Biochemist: Which surface of the target, an XRE family transcriptional regulator from Rhizobium, does this nanobody cover? Here are both chains, numbered sequentially rather than by an antibody scheme.

Target: MERLEYDNIFDAMAESPAEAADLQFRADLVLTLRKLLEERKLRQAEMAEALGVSQPRISELMRGKIELFSADKLIGLLARLNVRLRPSVDADGRVVCEVVQAA

Starting nanobody: QVQLQESGGGSVQAGGSLKLSCAASGRDLNLLTVGWFRQAPGQDREFVATIKVGGGTNYADSVKGRFTISRDNAKNTGYLQMNSLKPEDTAVYYCAADMPFIRLPGTPSDYWGQGTQVTVSS

Predicted starting complex, target first:
């Protein structure tokens, strides 16, 4: 039985891919946050208030400085906009996160 | 919103070089996975190269060592440097960009350009 968790060969092959996946996932989260903030037509001061962060942090977010944010921090920022992520599997068998917003 | 426009295609003799560009409208290309694909007449579209946000690249075996994918975030532009071109590289080349992990309802997760013709004569 093969698992998708770490084992000997996958651990050796996955370390660089895991780091790349994390960076891409953070990039996807930043793009999602930026789109949702833009749809609300907020100015940067209003974005800072909505997300509970400083205006310099908003500037970093809008400039795409993904190295300055962790994935868990970005997920928390989405939660402040009442946005959740739902893991799912698409038609090609890839694991993705669907954006879900409370009605 | 990202719209992609390829340029830099043309005709070249075998052994020559071309550099393709993929200009994005907007500021998001550096946060996307960027890829190049190609389609020759009567054949399926095939993967050529990809570059991930962190800079990791992957190439089809048929182009390894000859093609180099890159991007310039300041210009919001991706590139494909094609060296040692062969007649079998003749195709329409397409730039694509993708958000691989998150799906927004009602929003495309991938974006494609219109393609640029590359012709390699023997």
């Amino acid at each position: 039985m093969e698992r998708l968790e770490y084992d000997n060969i996958f651990d050796a092959m996955a370390e660089s891919p895991a780091e790349a996946a994390d960076l891409q996932f953070r990039a996807d989260l930043v793009l999602t946050l930026r789109k949702l903030l833009e749809e609300r037509k907020l100015r940067q001061a209003e974005m800072a208030e909505a997300l509970g962060v400083s205006q310099p942090r908003i500037s970093e977010l809008m400039r795409g400085k993904i190295e300055l944010f962790s994935a868990d921090k970005l997920i928390g920022l989405l939660a402040r906009l009442n946005v959740r992520l739902r893991p799912s599997v698409d038609a090609d068998g890839r694991v993705v996160c669907e954006v879900v917003q409370a009605a | 919103q990202v719209q992609l426009q390829e340029s830099g295609g043309g005709s070249v003799q075998a052994g020559g070089s071309l550099k393709l560009s993929c200009a994005a409208s907007g500021r998001d290309l550096n946060l996307l996975t960027v890829g190049w694909f190609r389609q020759a007449p009567g054949q399926d579209r095939e993967f050529v190269a990809t570059i991930k946000v962190g800079g990791g690249t992957n190439y089809a075996d048929s182009v390894k060592g000859r093609f180099t994918i890159s991007r310039d975030n300041a210009k919001n532009t991706g590139y494909l440097q094609m060296n040692s071109l062969k007649p079998e590289d003749t195709a329409v080349y397409y730039c694509a960009a993708d958000m691989p992990f998150i799906r927004l309802p009602g929003t495309p997760s991938d974006y494609w350009g219109q393609g640029t013709q590359v012709t390699v004569s023997s």

Structural biologist: It covers a helical face around target Q24, F25, D28 and L31, plus a strand around C97. CDR1 and CDR2 rest on the helical face, while CDR3 also pairs its backbone with the strand. Every structure and every effect on binding here is computed, not measured.

Biochemist: With the starting nanobody as the parent sequence, what do P100A and F101G do in CDR3?

Structural biologist: They are predicted to impair binding severely. Binder P100 lies against target Q24, and F101 against A21, Q24, F25 and D28. The variant has no reliable pose, perhaps because it loses both the aromatic ring and proline's rigidity. The parent sequence stays.

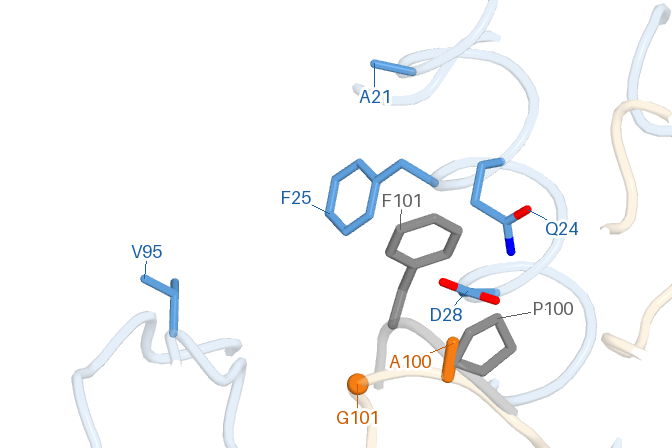
P100A and F101G near target A21, Q24, F25 and D28, with old side chains gray, new ones orange and target residues blue. Dashes in these pictures mark polar contacts in a single prediction; some don't hold up in repeat predictions, and the text doesn't count them.

Biochemist: What about M99N with P100K, in the same loop?

Structural biologist: The modelled interaction gets weaker. Methionine packs against target D28 and L31, which the shorter, polar asparagine hardly reaches. Binder K100 adds contact with target F10 and a backbone hydrogen bond to D28, apparently without compensating. Neither is kept.

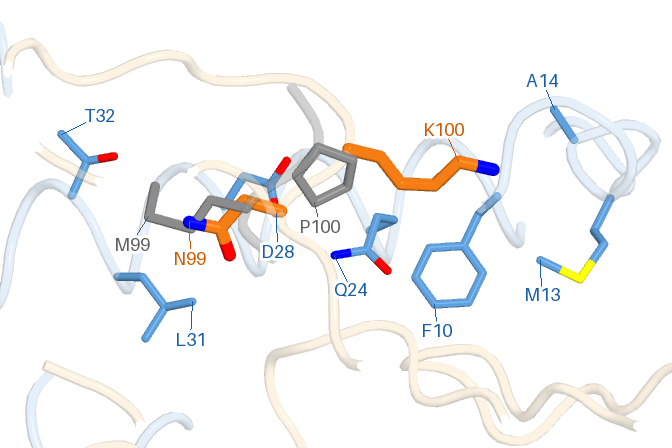
M99N and P100K near target F10, Q24, D28 and L31.

Biochemist: And R27V with L32F in CDR1?

Structural biologist: This design is predicted to improve binding and becomes the parent sequence. Binder R27 grazes target R34, whereas valine makes no lasting contact. Phenylalanine meets target L31 as leucine does, and binder T33 gains a backbone hydrogen bond to target Q24. Removing a like charge or enlarging the hydrophobic surface could each help.

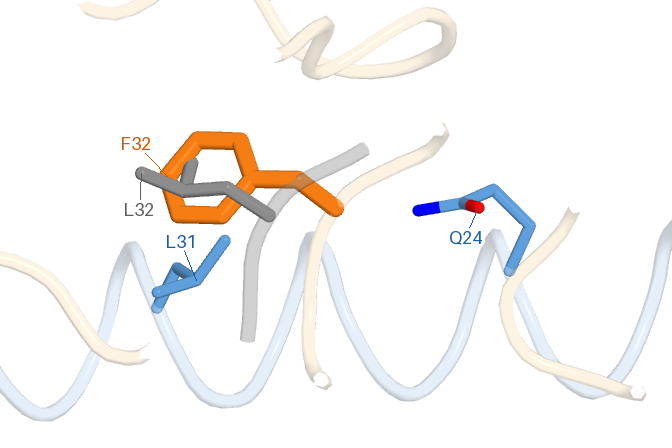
L32F beside target Q24 and L31.

Biochemist: Next, F32Y in CDR1 with D98Q, F101H and I102G in CDR3?

Structural biologist: Predicted binding falls sharply, so all are dropped. No dependable pose emerges. In the parent sequence, binder F32 touches target L31, D98 contributes little contact, and F101 and I102 flank target F25. Stripping hydrophobic bulk from that pair is a plausible cause, though it isn't isolated.

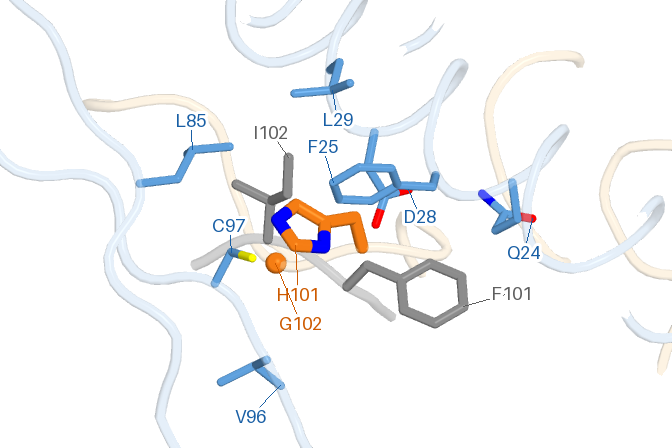
F101H and I102G overlaid on the parent pose, near target F25, D28, L29 and L85.

Biochemist: How do M99V and L104T fare in CDR3?

Structural biologist: They are predicted to diminish binding greatly and are discarded. Valine keeps target D28 but loses L31, threonine keeps target K35 but loses V99, and the nanobody shifts. Both shorter side chains thus give up a hydrophobic partner, which may explain it.

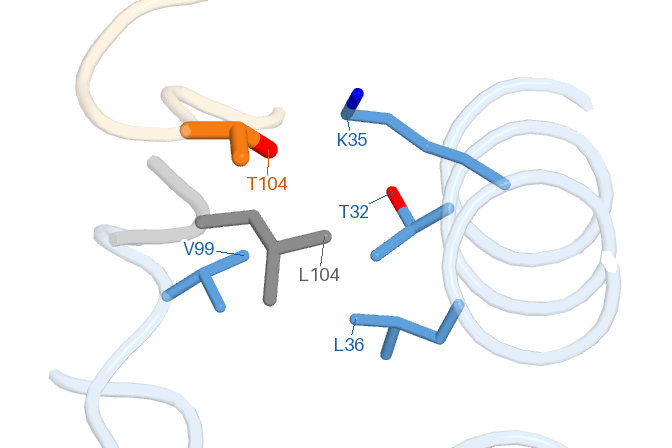
L104T near target T32, K35 and V99.

Biochemist: What of N30H in CDR1 with M99R, L104I and T107V in CDR3?

Structural biologist: The modelled interaction gets stronger, and all four enter the parent sequence. Histidine reaches target G64, where asparagine has no stable contact. Arginine preserves methionine's packing on target D28 and L31, and its charge may suit that aspartate. Isoleucine trades target K35 and V99 for T32, while position 107 still only brushes K35. No single substitution can take the credit.

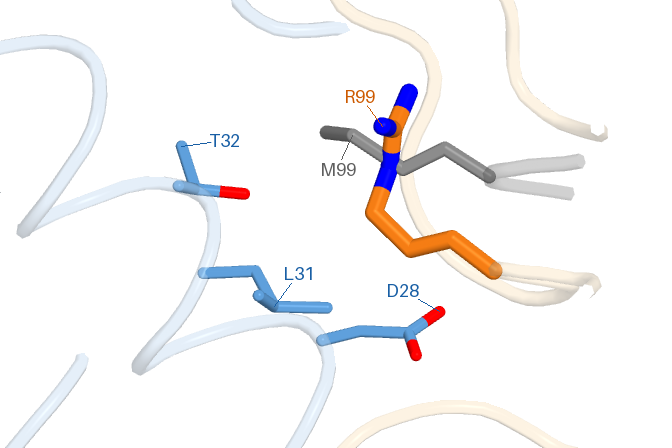
M99R beside target D28, L31 and T32.

Biochemist: Now D28E and T33N in CDR1, G54T in CDR2 and F101S in CDR3?

Structural biologist: Together they are predicted to impair binding heavily, so none stays. Binder E28 retains the salt bridge to target R34, and T54 adds packing on target A20 and L23. But serine, despite hydrogen bonding to target D28, loses the ring's contacts with A21 and Q24. Binder positions 31 and 33 also lose their backbone hydrogen bonds to Q24, suggesting a poorer grip around that glutamine.

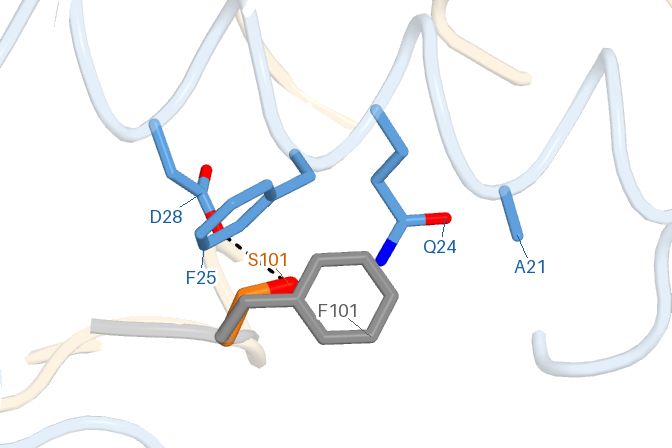
F101S near target A21, Q24, F25 and D28.

Biochemist: What happens with G55K and G56R in CDR2?

Structural biologist: They are predicted to boost binding, giving a new parent sequence. Neither glycine holds on to the target. With the pose shifted, both replacements form backbone hydrogen bonds to target E15, and R56 also bonds to that residue's backbone and lies against P17 and A20. The interface extends onto a target loop whose glutamate probably welcomes positive charge.

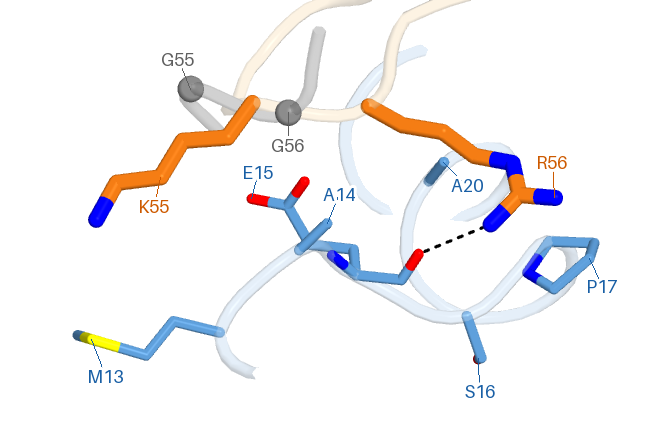
G55K and G56R near target E15, P17 and A20.

Biochemist: And D28V in CDR1 with V53Y in CDR2?

Structural biologist: The modelled interaction gets much weaker, and the parent sequence stands. Valine cannot keep binder D28's salt bridge to target R34. Tyrosine reaches target I66 and E67 but gives up packing on L23 and Q24. The pose moves, costing binder R56 its bond to the target E15 backbone. Lost charge pairing, added bulk or both could be responsible.

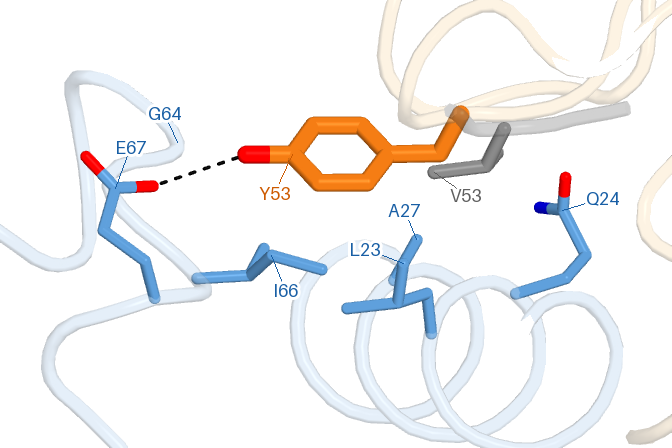
V53Y near target L23, Q24, A27, I66 and E67.

Biochemist: What about swapping isomers, L31I in CDR1 and I102L in CDR3?

Structural biologist: That is predicted to diminish binding markedly, and neither is retained. Binder I31 loses target A27 and the backbone hydrogen bond to Q24, perhaps because branching near the backbone fits poorly. L102 keeps isoleucine's contacts with target F25, D28, L29 and L85 and adds T32, C97 and V99, so touching more residues is no guarantee.

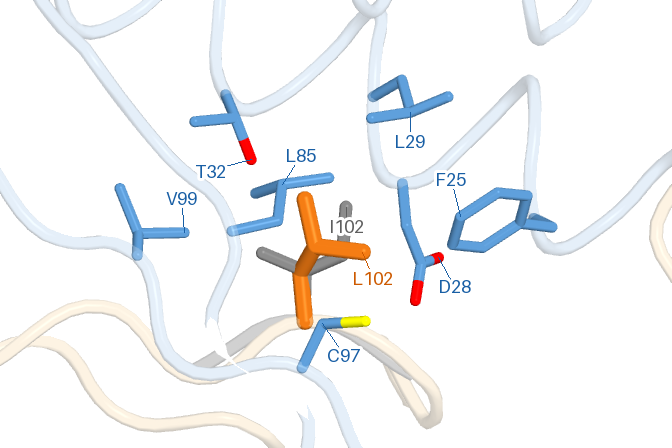
I102L among target F25, L29, T32, L85, C97 and V99.

Biochemist: Suppose I102L comes with its neighbour R103Y?

Structural biologist: This design is predicted to impair binding substantially and is set aside. Leucine again reaches target C97 and V99. Tyrosine maintains the backbone pairing with that strand, but loses arginine's salt bridge to target D90 and its packing on V96. Those side-chain contacts probably matter.

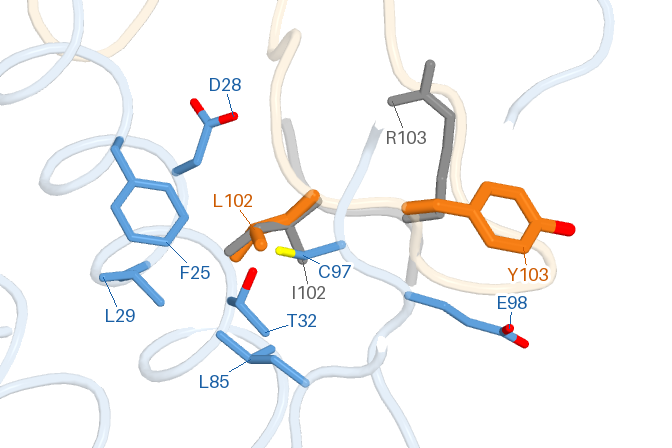
I102L and R103Y near target F25, L29, C97 and E98.

Biochemist: And I102L with R99K?

Structural biologist: The modelled interaction weakens, so the parent sequence remains. Lysine packs on target D28 and L31 like arginine, and leucine again broadens its contacts, which leaves the decline unexplained. The milder loss suggests that L31I and R103Y add costs of their own in the previous two designs.

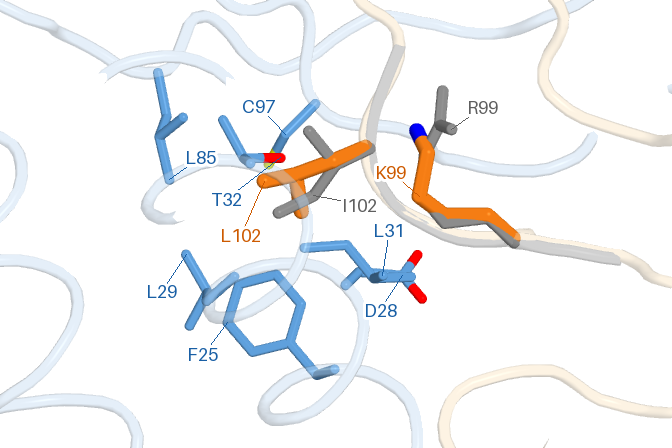
R99K and I102L near target F25, D28, L29 and L31.

Biochemist: What do P100L and F101L do in CDR3?

Structural biologist: They are predicted to diminish binding steeply and are left behind. Binder L100 still touches target Q24, but L101 loses the ring's packing on target A21 and D28. In CDR1, binder L31 and T33 lose their backbone hydrogen bonds to Q24. Hydrophobicity alone seems insufficient here, and shape probably counts.

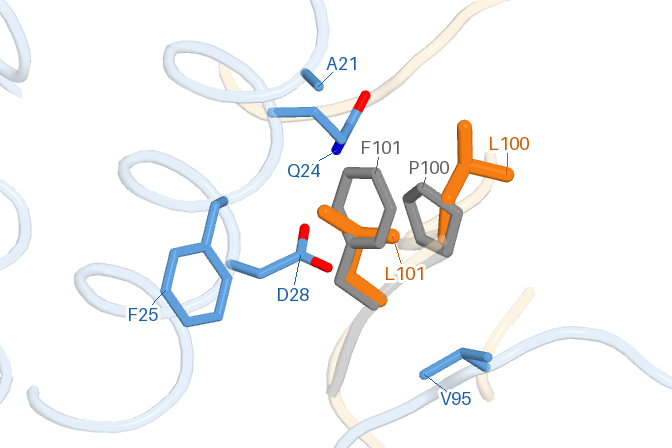
P100L and F101L near target A21, Q24, F25 and D28.

Biochemist: Back in CDR1, F32D with T33V?

Structural biologist: The pair is predicted to impair binding, so it isn't kept. Aspartate scarcely touches target L31, a hydrophobic partner better suited to phenylalanine. Valine resembles threonine in shape but lacks its hydroxyl, and simple packing replaces the hydrogen bonds to target Q24. Either could contribute.

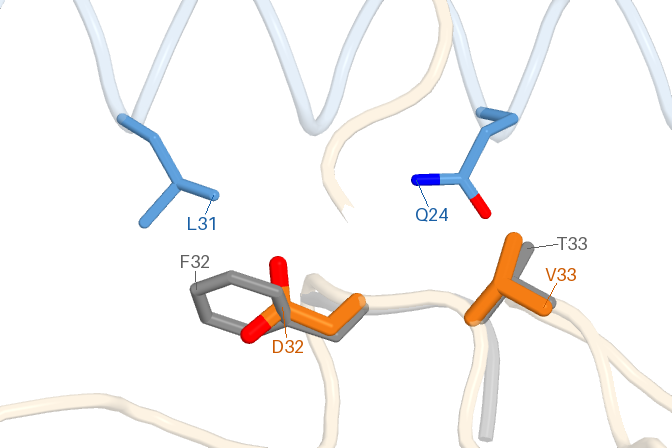
F32D and T33V beside target Q24 and L31.

Biochemist: How about R56Q in CDR2 and R99F in CDR3?

Structural biologist: The modelled interaction gets weaker, and both arginines stay. Glutamine merely rests against target E15, without the hydrogen bonds or the contacts with P17 and A20. Phenylalanine still covers target D28 and L31, but binder I102 loses its backbone bond to D28 and its contact with L85. Both loops appear less well seated.

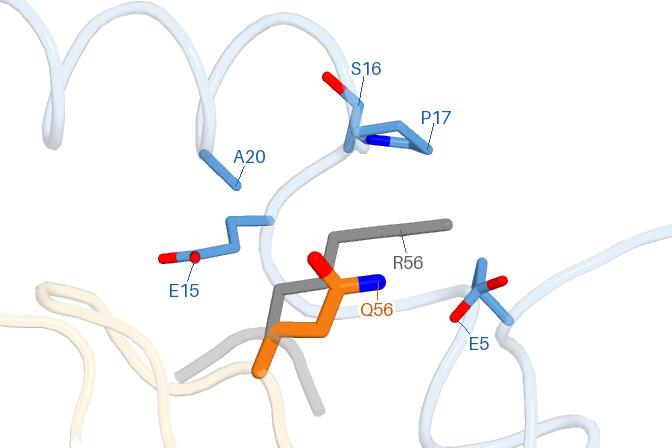
R56Q near target E15, P17 and A20.

Biochemist: And G54E in CDR2 with R99H in CDR3?

Structural biologist: They are predicted to diminish binding considerably and are dropped. Histidine keeps target L31 but loses D28. Glutamate packs on target A20 and L23 where glycine makes little contact, yet the pose shifts, and binder R56 loses A20 and its bond to the E15 backbone. A side chain at 54 may displace the loop.

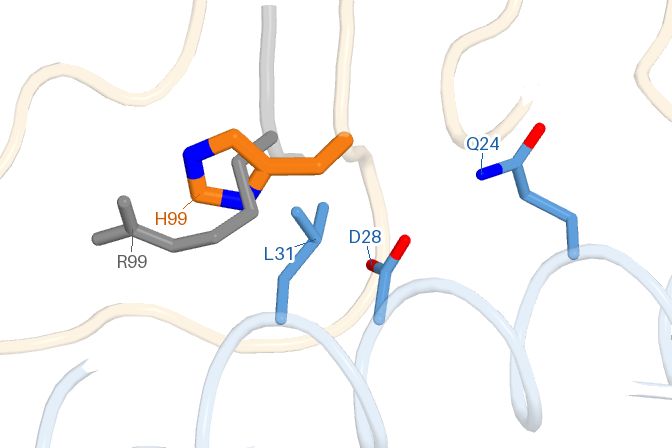
R99H near target Q24, D28 and L31.

Biochemist: What about R56K in CDR2 with P105L in CDR3?

Structural biologist: Predicted binding declines, leaving the parent sequence in place. Lysine preserves the charge but loses target P17 and the bond to the E15 backbone, so arginine's guanidinium group may offer more than charge. Leucine also gives up proline's contact with target V99.

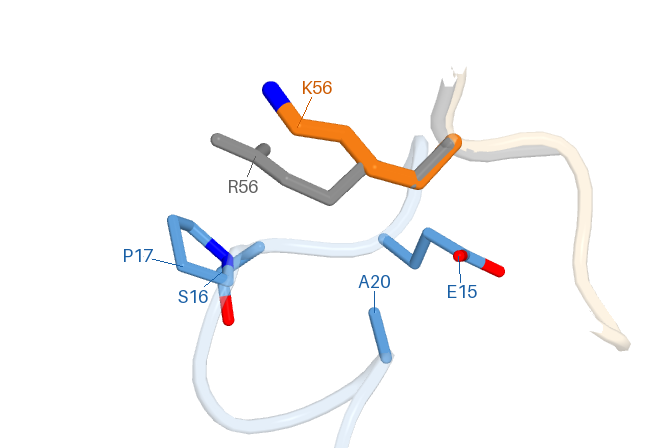
R56K near target E15, P17 and A20.

Biochemist: How do L31P and F32Y fare in CDR1?

Structural biologist: The modelled interaction gets far weaker, and neither is adopted. Proline keeps target L31 and the backbone bond to Q24 but loses A27 and G64, while binder T33 loses its own backbone bond to Q24. Tyrosine meets target L31 as phenylalanine does, making proline the likelier cause, though that is an inference.

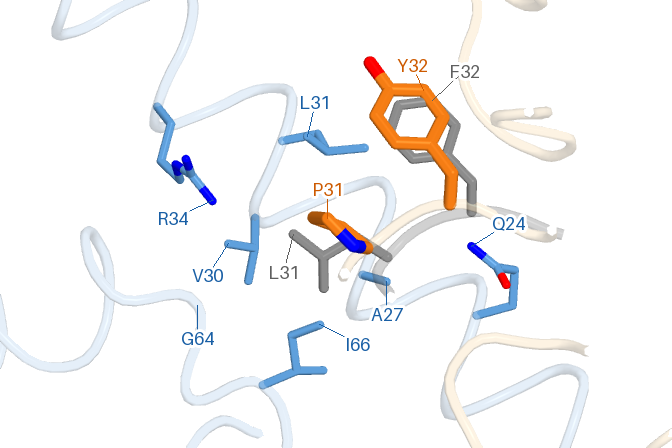
L31P and F32Y near target Q24, A27, L31 and G64.

Biochemist: And L31D with T33S, also in CDR1?

Structural biologist: They are predicted to impair binding severely and are not kept. No trustworthy pose is available for comparison. Aspartate would put a charge where leucine meets target A27, L31 and G64, which is probably costly. Serine keeps the hydroxyl that could bond to target Q24, but lacks threonine's methyl.

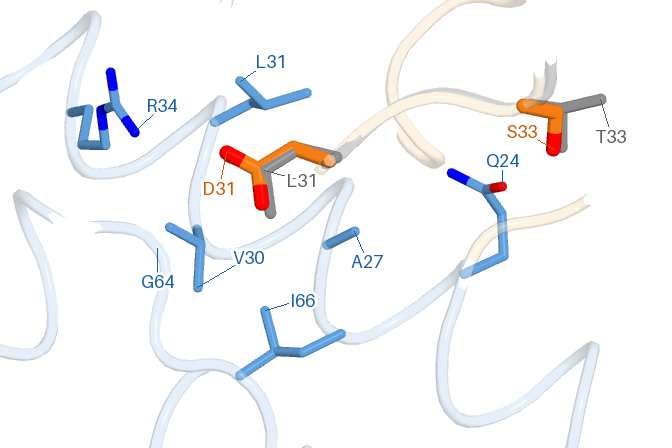
L31D and T33S overlaid on the parent pose, near target Q24, A27, L31 and G64.

Biochemist: Which design comes out best overall?

Structural biologist: The one carrying R27V, N30H, L32F, G55K, G56R, M99R, L104I and T107V. It is predicted to bind far better than the starting nanobody, with a confidently modelled interface.

Final nanobody: QVQLQESGGGSVQAGGSLKLSCAASGVDLHLFTVGWFRQAPGQDREFVATIKVGKRTNYADSVKGRFTISRDNAKNTGYLQMNSLKPEDTAVYYCAADRPFIRIPGVPSDYWGQGTQVTVSS

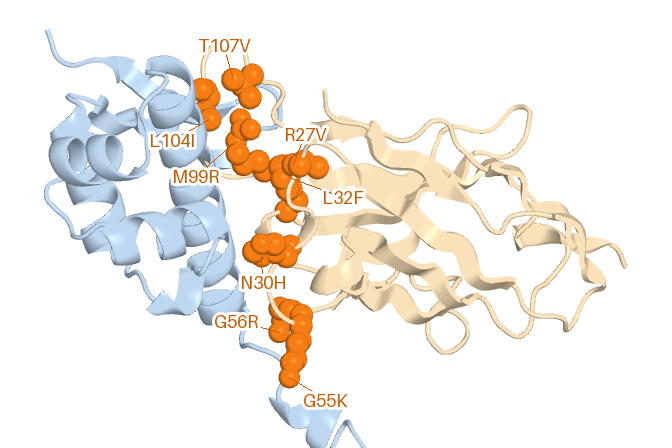
The final complex, with the target pale blue, the binder pale orange and side chains that differ from the start as orange spheres.

Biochemist: So what does this target want from a binder?

Structural biologist: Substitutions come in groups, so single-position preferences are inferred. In CDR3, the predictions favor proline at 100, then phenylalanine at 101 and isoleucine at 102 around target F25. They favor arginine at 99 across target D28 and L31, and arginine at 103 to pair with target D90 while the backbone bonds to the strand.

In CDR1, they favor an acid at 28 facing target R34, leucine at 31 and phenylalanine at 32 against target L31, and threonine at 33 bonding to target Q24. In CDR2, they favor compact residues at 53 and 54, followed by lysine and arginine reaching the target's E15 loop.

They argue against shrinking 101 or 102, putting acids at 31 or 32, and giving up salt bridges or the hydrogen bonds to target Q24. Even conservative substitutions that add contacts can accompany weaker predicted binding.